A tyrosine, set in a loop between an arginine and a leucine, is the landmark of this site on an MmcQ/YjbR family DNA-binding protein from Streptomyces. Our binder is a nanobody of 113 residues. All structures and outcomes here are computed, not measured, so any effect on binding may be mistaken.

Target: MSASGDRLQDTARRAALALPDVSHGYPFTPGLDVYKVAGKVFLIVTDDPDEQIITVKCEPEHARAHVRGYASITPGRYLDKRHWISLGPGPGITERLITDAVEDSYDLVAERLPRPAPRVRRARRRRVVPEPPADPRRLRQGQ

Starting nanobody: EVQLVESGGGVVQPGGSLRLSCVASRIIVEDRFMAWYRQTPGNQRDWLATIDANGIIEYADSVKGRFTVSRDNAKNTVYLQMNSLRPEDTALYYCRDLLDDYWGQGTLVTVSS

Structure prediction before any mutation:
Amino acid sequence: MSASGDRLQDTARRAALALPDVSHGYPFTPGLDVYKVAGKVFLIVTDDPDEQIITVKCEPEHARAHVRGYASITPGRYLDKRHWISLGPGPGITERLITDAVEDSYDLVAERLPRPAPRVRRARRRRVVPEPPADPRRLRQGQ
Amino acid sequence: EVQLVESGGGVVQPGGSLRLSCVASRIIVEDRFMAWYRQTPGNQRDWLATIDANGIIEYADSVKGRFTVSRDNAKNTVYLQMNSLRPEDTALYYCRDLLDDYWGQGTLVTVSS
């Protein structure tokens, strides 16, 4: 267990709980704190002192860029490796990056317009406003 | 629409074995966080085991050592091998996709002498 891992996970939880209509709990195993919007998972916090990570949904192009750009970001631990990434503490893993990752995951899952400012994620090519269903299901996520 | 279909339930004597199957459509089980649950009348569904997309498997203490999860990615199927069955294992057994919260209809296992 490390202070930087605790800070990463606390930041992610706070970011998730600041978003509307979020529920969370341990619906599967006692070691995974799962955050949902409209019944869909957007954040998993791994309560394991030996593996203090978070896992979030990410567009595949951005997921690959994160994995290449950060030593502590890997393809998603629990889920399909194209659409999910896991973040551990490490170089460049700032509170801003963590918060942005959680909010972007929420937006992808919720299929809604982006949260109102003040987000400062201007470096990404994708706007937070897209029509989000990358999944062929016709049920609306997050609504 | 995602469908999860369990099969392999039946009547077996104490000490016996059964293998349950969960065949999935419209999702790829290899990419999913899949679970087995069971339910007895009047009770909540109890978690038994999970298998994640990396193949890491976890078991509830009540079944560890007796139950084994596996999957066959070519058949898009998750299995639950149940050994040393006891009367208290009598239940309706469910497969679940944990991320999108899809459930199968269940397959009944009855352990009685």
């Amino acid at each position: 267990m490390s202070a930087s891992g605790d800070r990463l996970q606390d930041t992610a939880r706070r970011a998730a709980l600041a978003l509307p209509d979020v529920s969370h709990g341990y619906p599967f195993t006692p070691g995974l704190d799962v955050y949902k919007v409209a019944g869909k998972v957007f954040l998993i916090v791994t309560d394991d002192p030996d593996e203090q990570i978070i896992t979030v949904k990410c567009e595949p192009e951005h997921a690959r860029a994160h994995v290449r750009g950060y030593a502590s970001i890997t393809p998603g631990r629990y889920l399909d490796k194209r659409h999910w990434i896991s973040l551990g503490p490490g170089p460049g893993i700032t509170e801003r990056l963590i918060t942005d990752a959680v909010e972007d995951s929420y937006d992808l899952v919720a299929e809604r317009l982006p949260r109102p400012a003040p987000r400062v994620r201007r470096a990404r090519r994708r706007r937070v406003v897209p029509e989000p269903p990358a999944d062929p299901r016709r049920l609306r996520q997050g609504q | 629409e995602v469908q999860l279909v369990e099969s392999g339930g039946g009547v077996v004597q104490p000490g016996g074995s059964l293998r349950l199957s969960c065949v999935a459509s419209r999702i790829i089980v290899e990419d999913r966080f899949m679970a087995w649950y069971r339910q007895t009348p009047g009770n909540q569904r109890d978690w038994l085991a999970t298998i994640d997309a990396n193949g890491i498997i976890e078991y509830a203490d009540s079944v560890k050592g007796r139950f084994t999860v596996s999957r066959d990615n070519a058949k898009n199927t998750v299995y639950l091998q149940m050994n040393s069955l006891r009367p208290e294992d009598t239940a309706l057994y469910y497969c679940r996709d944990l991320l999108d919260d899809y459930w199968g209809q269940g397959t009944l296992v009855t352990v009685s002498s």

Numbering runs sequentially along each chain, not by an antibody scheme. Each mutant is made from the working design, the best so far, and compared with it.

## Mutant 1: L99V

Problem: How does L99V, in CDR3, alter the way the binder recognises the target?

Solution: Predicted recognition is essentially unchanged. Leu99 rests against the target's Val41 and Leu79. The shorter valine keeps Leu79 and trades packing against Val41 for a backbone hydrogen bond to it, apparently an even exchange. We keep leucine.

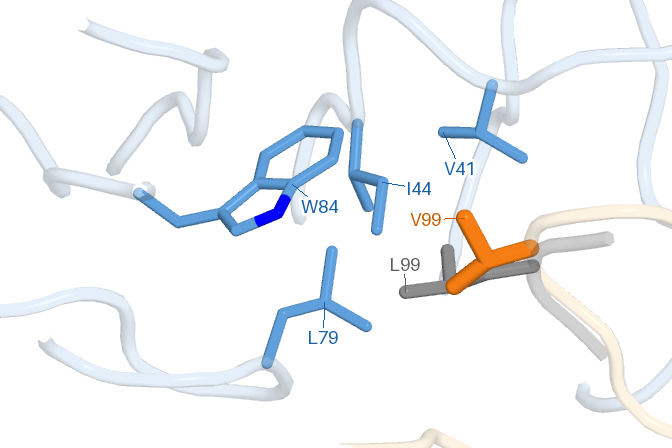
L99V near the target's Val41, Leu79 and Trp84, with the old side chain gray, the new one orange and target residues blue. Throughout, dashed lines are the polar contacts of just the one model drawn; the text counts only contacts that most of the models share.

## Mutant 2: N54M

Problem: Is this binder improved by N54M, in CDR2?

Solution: It appears not; the prediction hardly moves. Asn54 hydrogen-bonds to the target's Lys81 and the backbone of Arg77. Methionine simply lies along Arg77, and the binder's Asp101 loses its salt bridge to target Lys36. Nonpolar contact may offset these losses, but the edit is dropped.

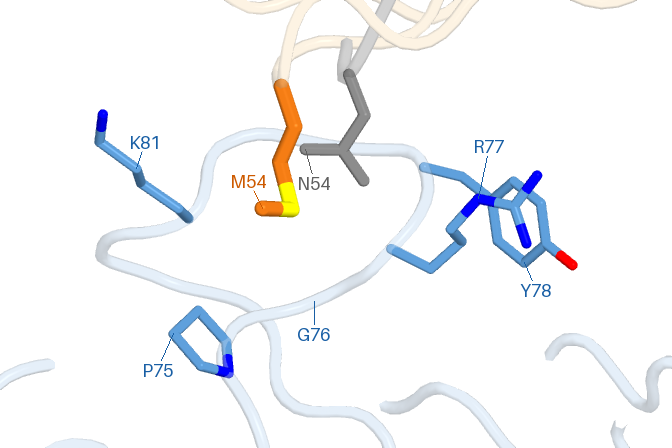
N54M beside the target's Arg77, Tyr78 and Lys81.

## Mutant 3: D31A, F33T, D101N

Problem: What would you expect if D31A and F33T in CDR1 were combined with D101N in CDR3?

Solution: Expect weaker binding, probably. In the working design, Asp31 makes a backbone hydrogen bond with target Asp80, Phe33 touches target Phe28, Leu32 and Tyr78, and Asp101 pairs with target Lys36. The mutant cannot be placed reliably. Losing a ring and a charge could both matter, but we cannot separate the edits and keep none.

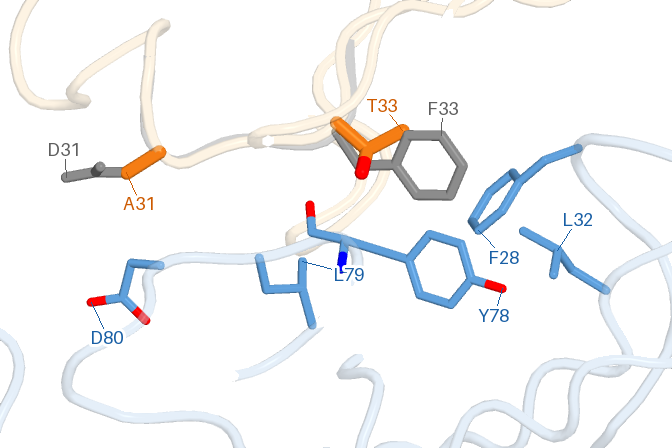
D31A and F33T overlaid on the working design's pose, near the target's Phe28, Tyr78 and Asp80.

## Mutant 4: D100E

Problem: How does D100E, in CDR3, alter recognition of the target?

Solution: Recognition is modelled as about the same. Asp100 forms a salt bridge with target Lys40, whereas the longer glutamate only grazes Gly39 and Lys40. That bridge seems to contribute little, as is common for exposed ion pairs. Aspartate stays.

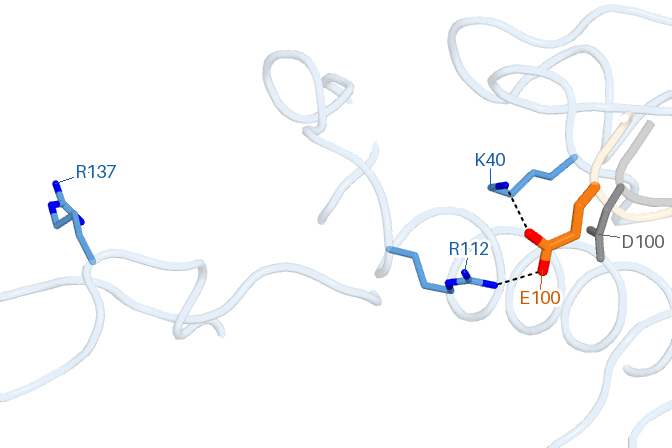
D100E with the target's Lys40, Arg112 and Arg137.

## Mutant 5: N54K

Problem: Is this binder improved by N54K?

Solution: It appears not; predicted binding worsens, and no dependable arrangement of the complex emerges. Asparagine's partners, the target's Arg77 and Lys81, are both positive. Since neutral methionine is tolerated, repulsion is a likelier cause than length. We discard lysine.

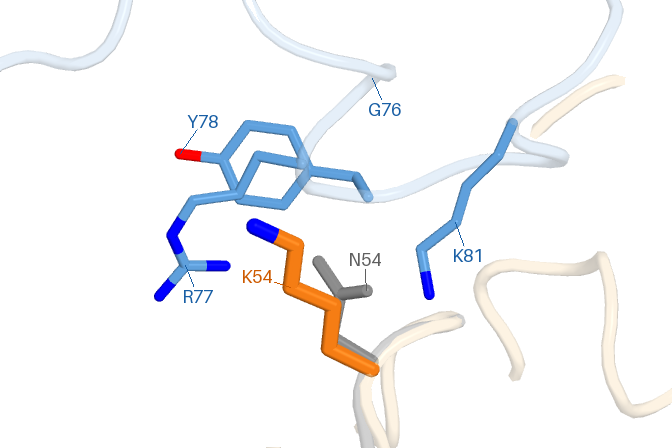
N54K overlaid on the working design's pose, beside the target's Arg77 and Lys81.

## Mutant 6: A53S

Problem: What would you expect from A53S, in CDR2?

Solution: Expect roughly unchanged binding. Ala53 shares a backbone hydrogen bond with target Tyr78 and touches Leu79. Serine keeps both and adds hydrogen bonds to the target's Lys81 and the backbone of Tyr78 and Leu79, while the binder's Asp101 loses its bridge to target Lys36. The new bonds may merely replace bonds to water. Alanine stays.

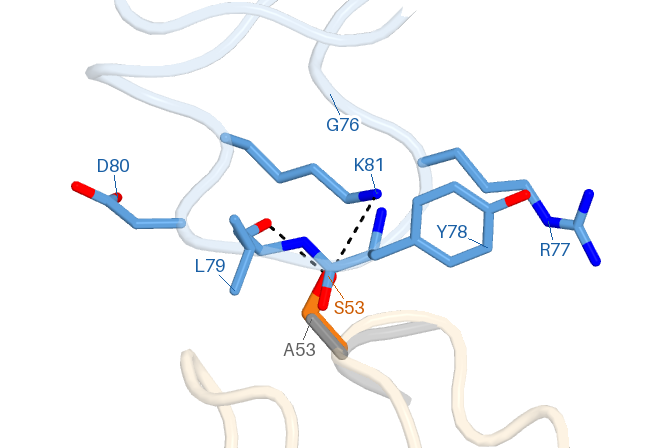
A53S against the target's Tyr78, Leu79 and Lys81.

## Mutant 7: F33K, D52N, L99W

Problem: How do F33K, D52N and L99W together alter recognition?

Solution: Predicted recognition worsens, and the binder's placement becomes uncertain. Lysine replaces a ring lying among nonpolar target residues. Asparagine removes the charge that Asp52, in CDR2, offers to target Arg77. Tryptophan may crowd the target's Val41 and Leu79. Any of these could be responsible, and none is kept.

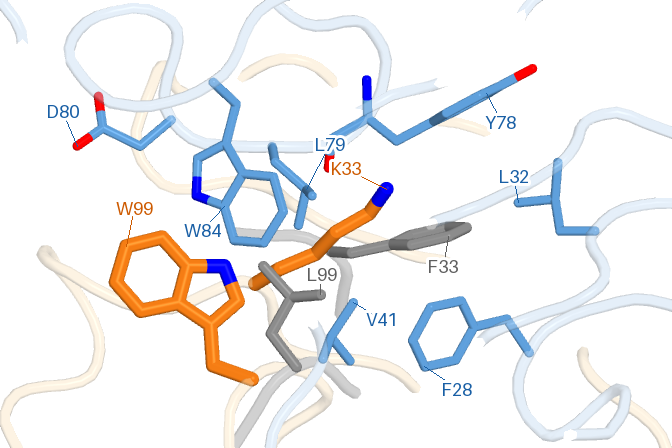
L99W and F33K among the target's Phe28, Val41, Tyr78 and Leu79.

## Mutant 8: D31E

Problem: Is this binder improved by D31E?

Solution: It appears not; the computed outcome is much the same. Glutamate still touches target Asp80, giving up the backbone hydrogen bond but also the close approach of like charges, which may balance out. Elsewhere, the binder's Leu99 reaches target Trp84. We keep aspartate.

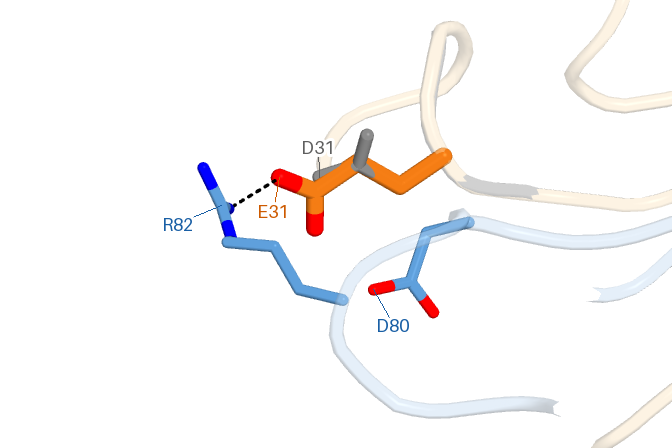
D31E near the target's Asp80 and Arg82, with the working design overlaid on the mutant's pose.

## Mutant 9: D52V

Problem: What would you expect from D52V?

Solution: Expect weaker binding, most likely. Asp52 pairs with the target's Arg77 and leans against Tyr78, while the valine mutant has no trustworthy pose. Valine leaves that arginine without its acidic partner, and its branched shape may fit poorly too. Aspartate stays.

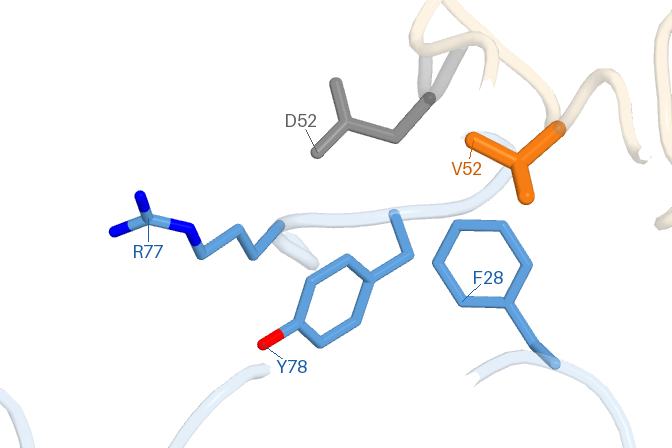
D52V near the target's Phe28, Arg77 and Tyr78.

## Mutant 10: N54D

Problem: How does N54D alter recognition of the target?

Solution: Predicted recognition improves. Where asparagine offers only hydrogen bonds, aspartate forms salt bridges with the target's Arg77 and Lys81 and bonds to the backbone of Tyr78. The binder's Asp52 gives up its own bridge to Arg77, while Leu99 gains a backbone bond with target Val41 and contact with Trp84. Since asparagine and aspartate are nearly the same shape, charge is the likely cause. This becomes the working design.

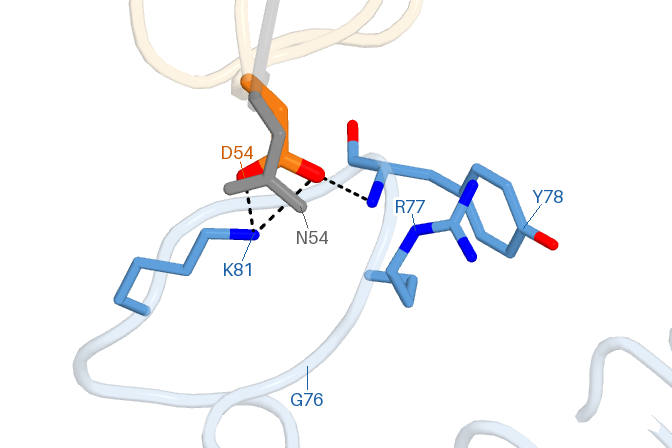
N54D with the target's Arg77, Tyr78 and Lys81.

## Mutant 11: T50F, D54E, L99V

Problem: Is this binder improved by T50F and D54E in CDR2, together with L99V?

Solution: It appears so, and the predicted gain is large. Phe50 meets target Phe28, as threonine does, but now with a broad ring. Glu54 keeps aspartate's polar contacts, and its longer chain also lies against the target's Arg77, Tyr78 and Lys81. Val99 preserves leucine's contacts. The binder's Phe33 and Leu98 newly touch target Leu79 and Pro27, respectively. A closer overall fit is plausible, though no single edit can claim the credit. All three are carried forward.

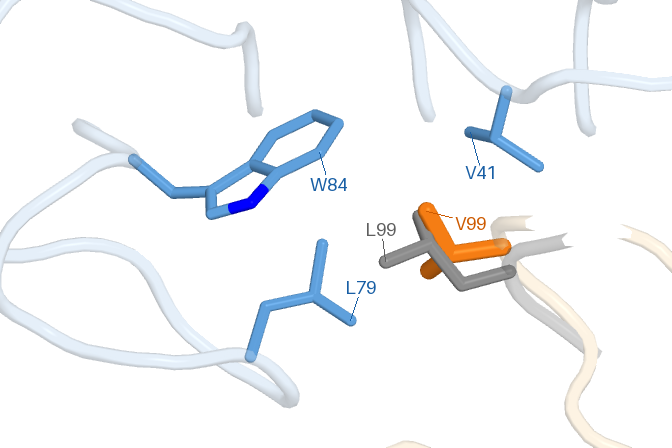
L99V against the target's Val41, Leu79 and Trp84.

## Mutant 12: D31G, A53T, L98E

Problem: What would you expect from D31G, A53T and the CDR3 edit L98E together?

Solution: Expect much weaker binding; the model finds no convincing placement. Glycine removes the side chain near target Asp80, and threonine adds a branch where Ala53 lies close to target Tyr78 and Leu79. Glutamate puts a charge where Leu98 meets the nonpolar target residues Pro27 and Phe28. That looks costly, but it is not tested alone. We keep none.

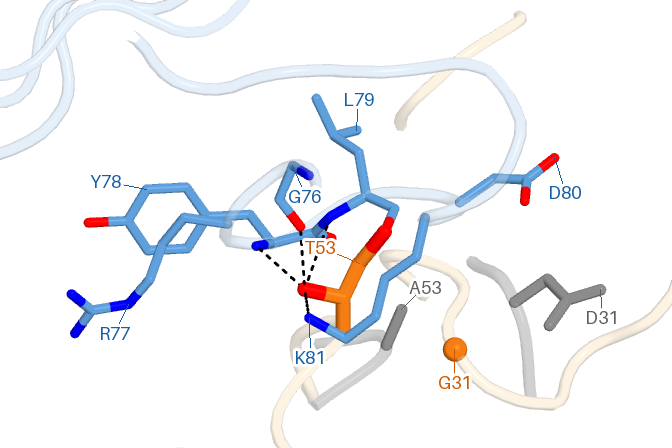
A53T and D31G along the target's Tyr78, Leu79 and Asp80.

## Mutant 13: L98F

Problem: How does L98F alter recognition of the target?

Solution: Recognition is predicted to improve. Leucine touches the target's Pro27 and Phe28, while phenylalanine also reaches Val34, Lys36 and Val41, apparently filling a largely nonpolar hollow. There are costs: the binder's Phe33, Tyr37 and Asp101 lose their links to target Leu32, Pro27 and Lys36, respectively, and its Asp31 again sits near the like charge of target Asp80. The added packing seems to outweigh them. This is the new working design.

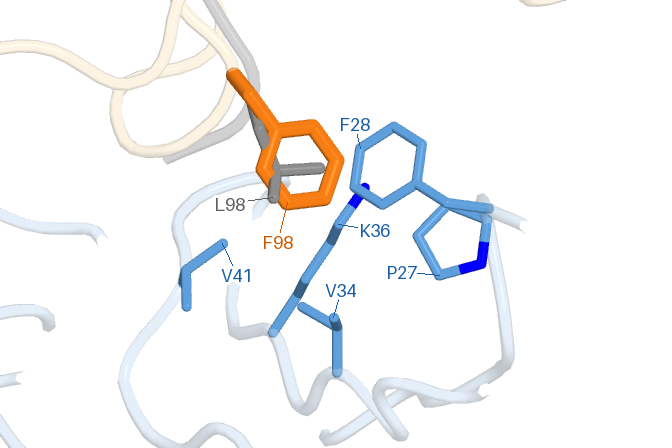
L98F among the target's Pro27, Phe28, Val34, Lys36 and Val41.

## Mutant 14: D31Y, E54N, F98L

Problem: Is this binder improved by D31Y, E54N and F98L?

Solution: It appears not; predicted binding worsens sharply. Tyr31 only brushes target Asp80. Asn54 offers a hydrogen bond to target Lys81 in place of the salt bridges, and Leu98 retreats to target Pro27 and Phe28. The binder's Phe33 and Tyr37 recover their old contacts, but undoing two earlier gains probably counts for more. The working design stands.

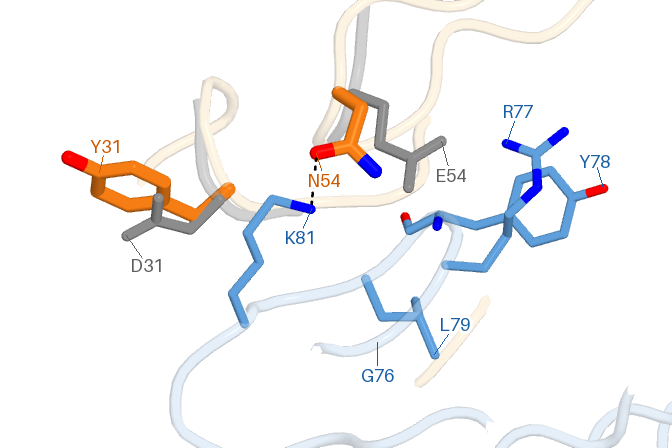
E54N and D31Y near the target's Arg77, Tyr78, Leu79 and Lys81.

## Mutant 15: D31Y, D52F, A53L

Problem: What would you expect from D31Y, D52F and A53L together?

Solution: Expect much weaker binding, probably. Tyr31 touches target Asp80, and Phe52 and Leu53 both touch target Tyr78, but the backbone bond from position 53 to Tyr78 is gone. The binder shifts, and its Glu54 also loses its bond to that backbone. The combined bulk may push CDR2 out of register. We drop all three.

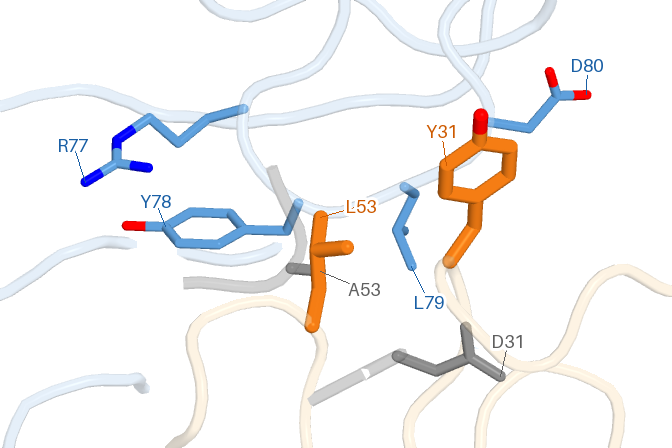
A53L and D31Y beside the target's Tyr78, Leu79 and Asp80.

## Mutant 16: D52G

Problem: How does D52G alter recognition of the target?

Solution: Modelled recognition worsens. Asp52 rests against target Tyr78, which glycine scarcely reaches. The binder's Phe50 and Ile56 pick up contact with that tyrosine, but Glu54 loses its bridge to target Arg77. Asp52 may therefore help shape the loop even without a salt bridge of its own. It stays.

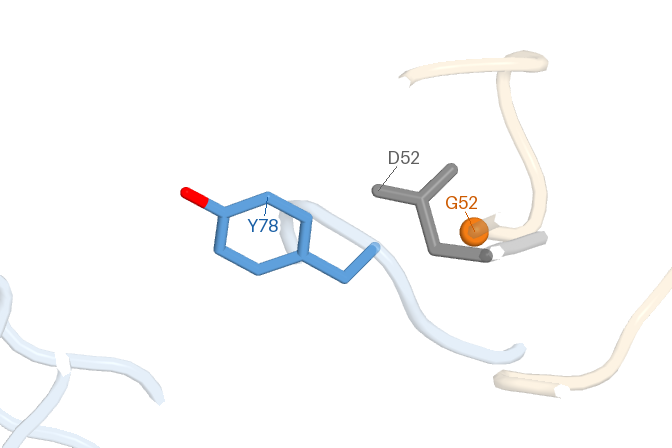
D52G beside the target's Tyr78.

## Mutant 17: D31Q, F50G, E58Q

Problem: Is this binder improved by D31Q, F50G and the CDR2 edit E58Q?

Solution: It appears not; predicted binding is far worse. Gln31 removes the like charge near target Asp80, and Gln58 touches target Thr29 where glutamate only skims Pro30. Gly50, however, has no lasting contact to replace the ring against target Phe28. The binder shifts, and its Glu54 loses the backbone of target Tyr78. The missing ring is a reasonable suspect, though unproven. None is kept.

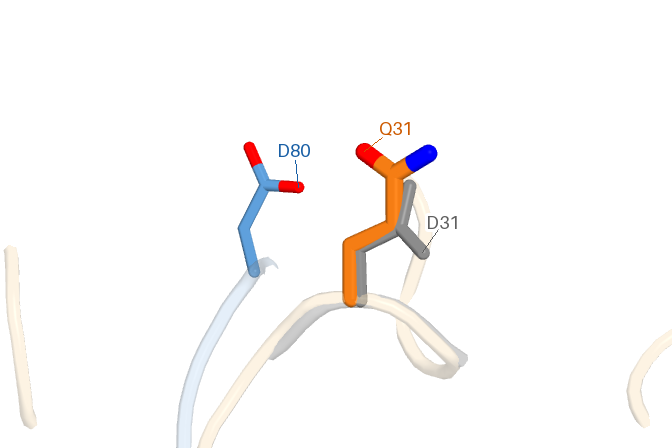
D31Q near the target's Asp80, with the working design overlaid on the mutant's pose.

## Mutant 18: E54G

Problem: What would you expect from E54G?

Solution: Expect weaker binding. Glu54 bridges the target's Arg77 and Lys81 and bonds to the backbone of Tyr78, while glycine holds on to nothing consistently. As the only edit, it supports the inference that this side chain contributes to the interface. Glutamate stays.

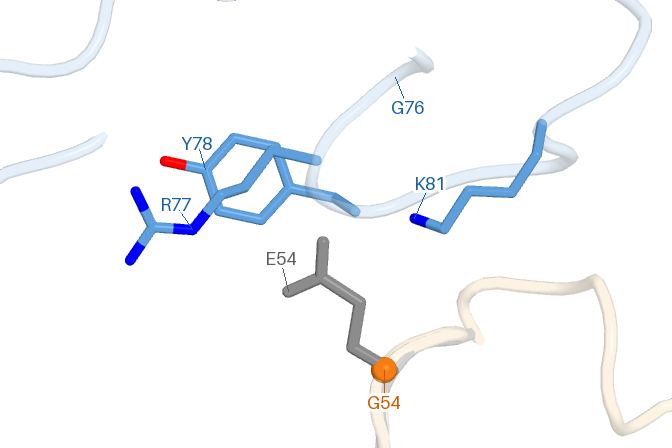
E54G with the target's Arg77, Tyr78 and Lys81.

## What the target asks of a binder

The best design overall is mutant 13, which differs from the start by T50F, N54E, L98F and L99V. It is predicted to bind far better, with a confidently modelled interface.

Final nanobody: EVQLVESGGGVVQPGGSLRLSCVASRIIVEDRFMAWYRQTPGNQRDWLAFIDAEGIIEYADSVKGRFTVSRDNAKNTVYLQMNSLRPEDTALYYCRDFVDDYWGQGTLVTVSS

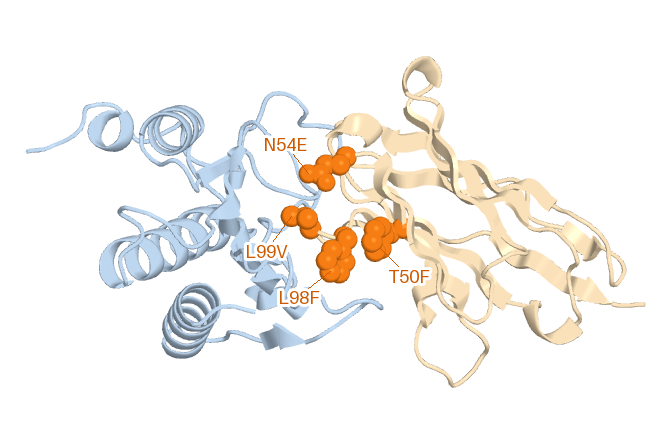
The final complex, with the target pale blue, the binder pale orange and side chains that differ from the start as orange spheres.

The predictions favor an acid at binder position 54, facing the target's Arg77 and Lys81. Beside it, they favor keeping Asp52 against target Tyr78 and a small residue, alanine or serine, at 53, where the backbones meet.

They also favor aromatic rings around target Phe28. The binder's Phe98 has the clearest support, while Phe33 and Phe50 are tested only in combinations. Leucine or valine at binder position 99 suits the target's Val41, Leu79 and Trp84.

Swapping one acid for another at binder positions 31 and 100 makes little predicted difference. The changes to avoid are lysine or glycine at 54, valine or glycine at 52 and, more tentatively, added bulk at 52 and 53 or a charge at 33 or 98.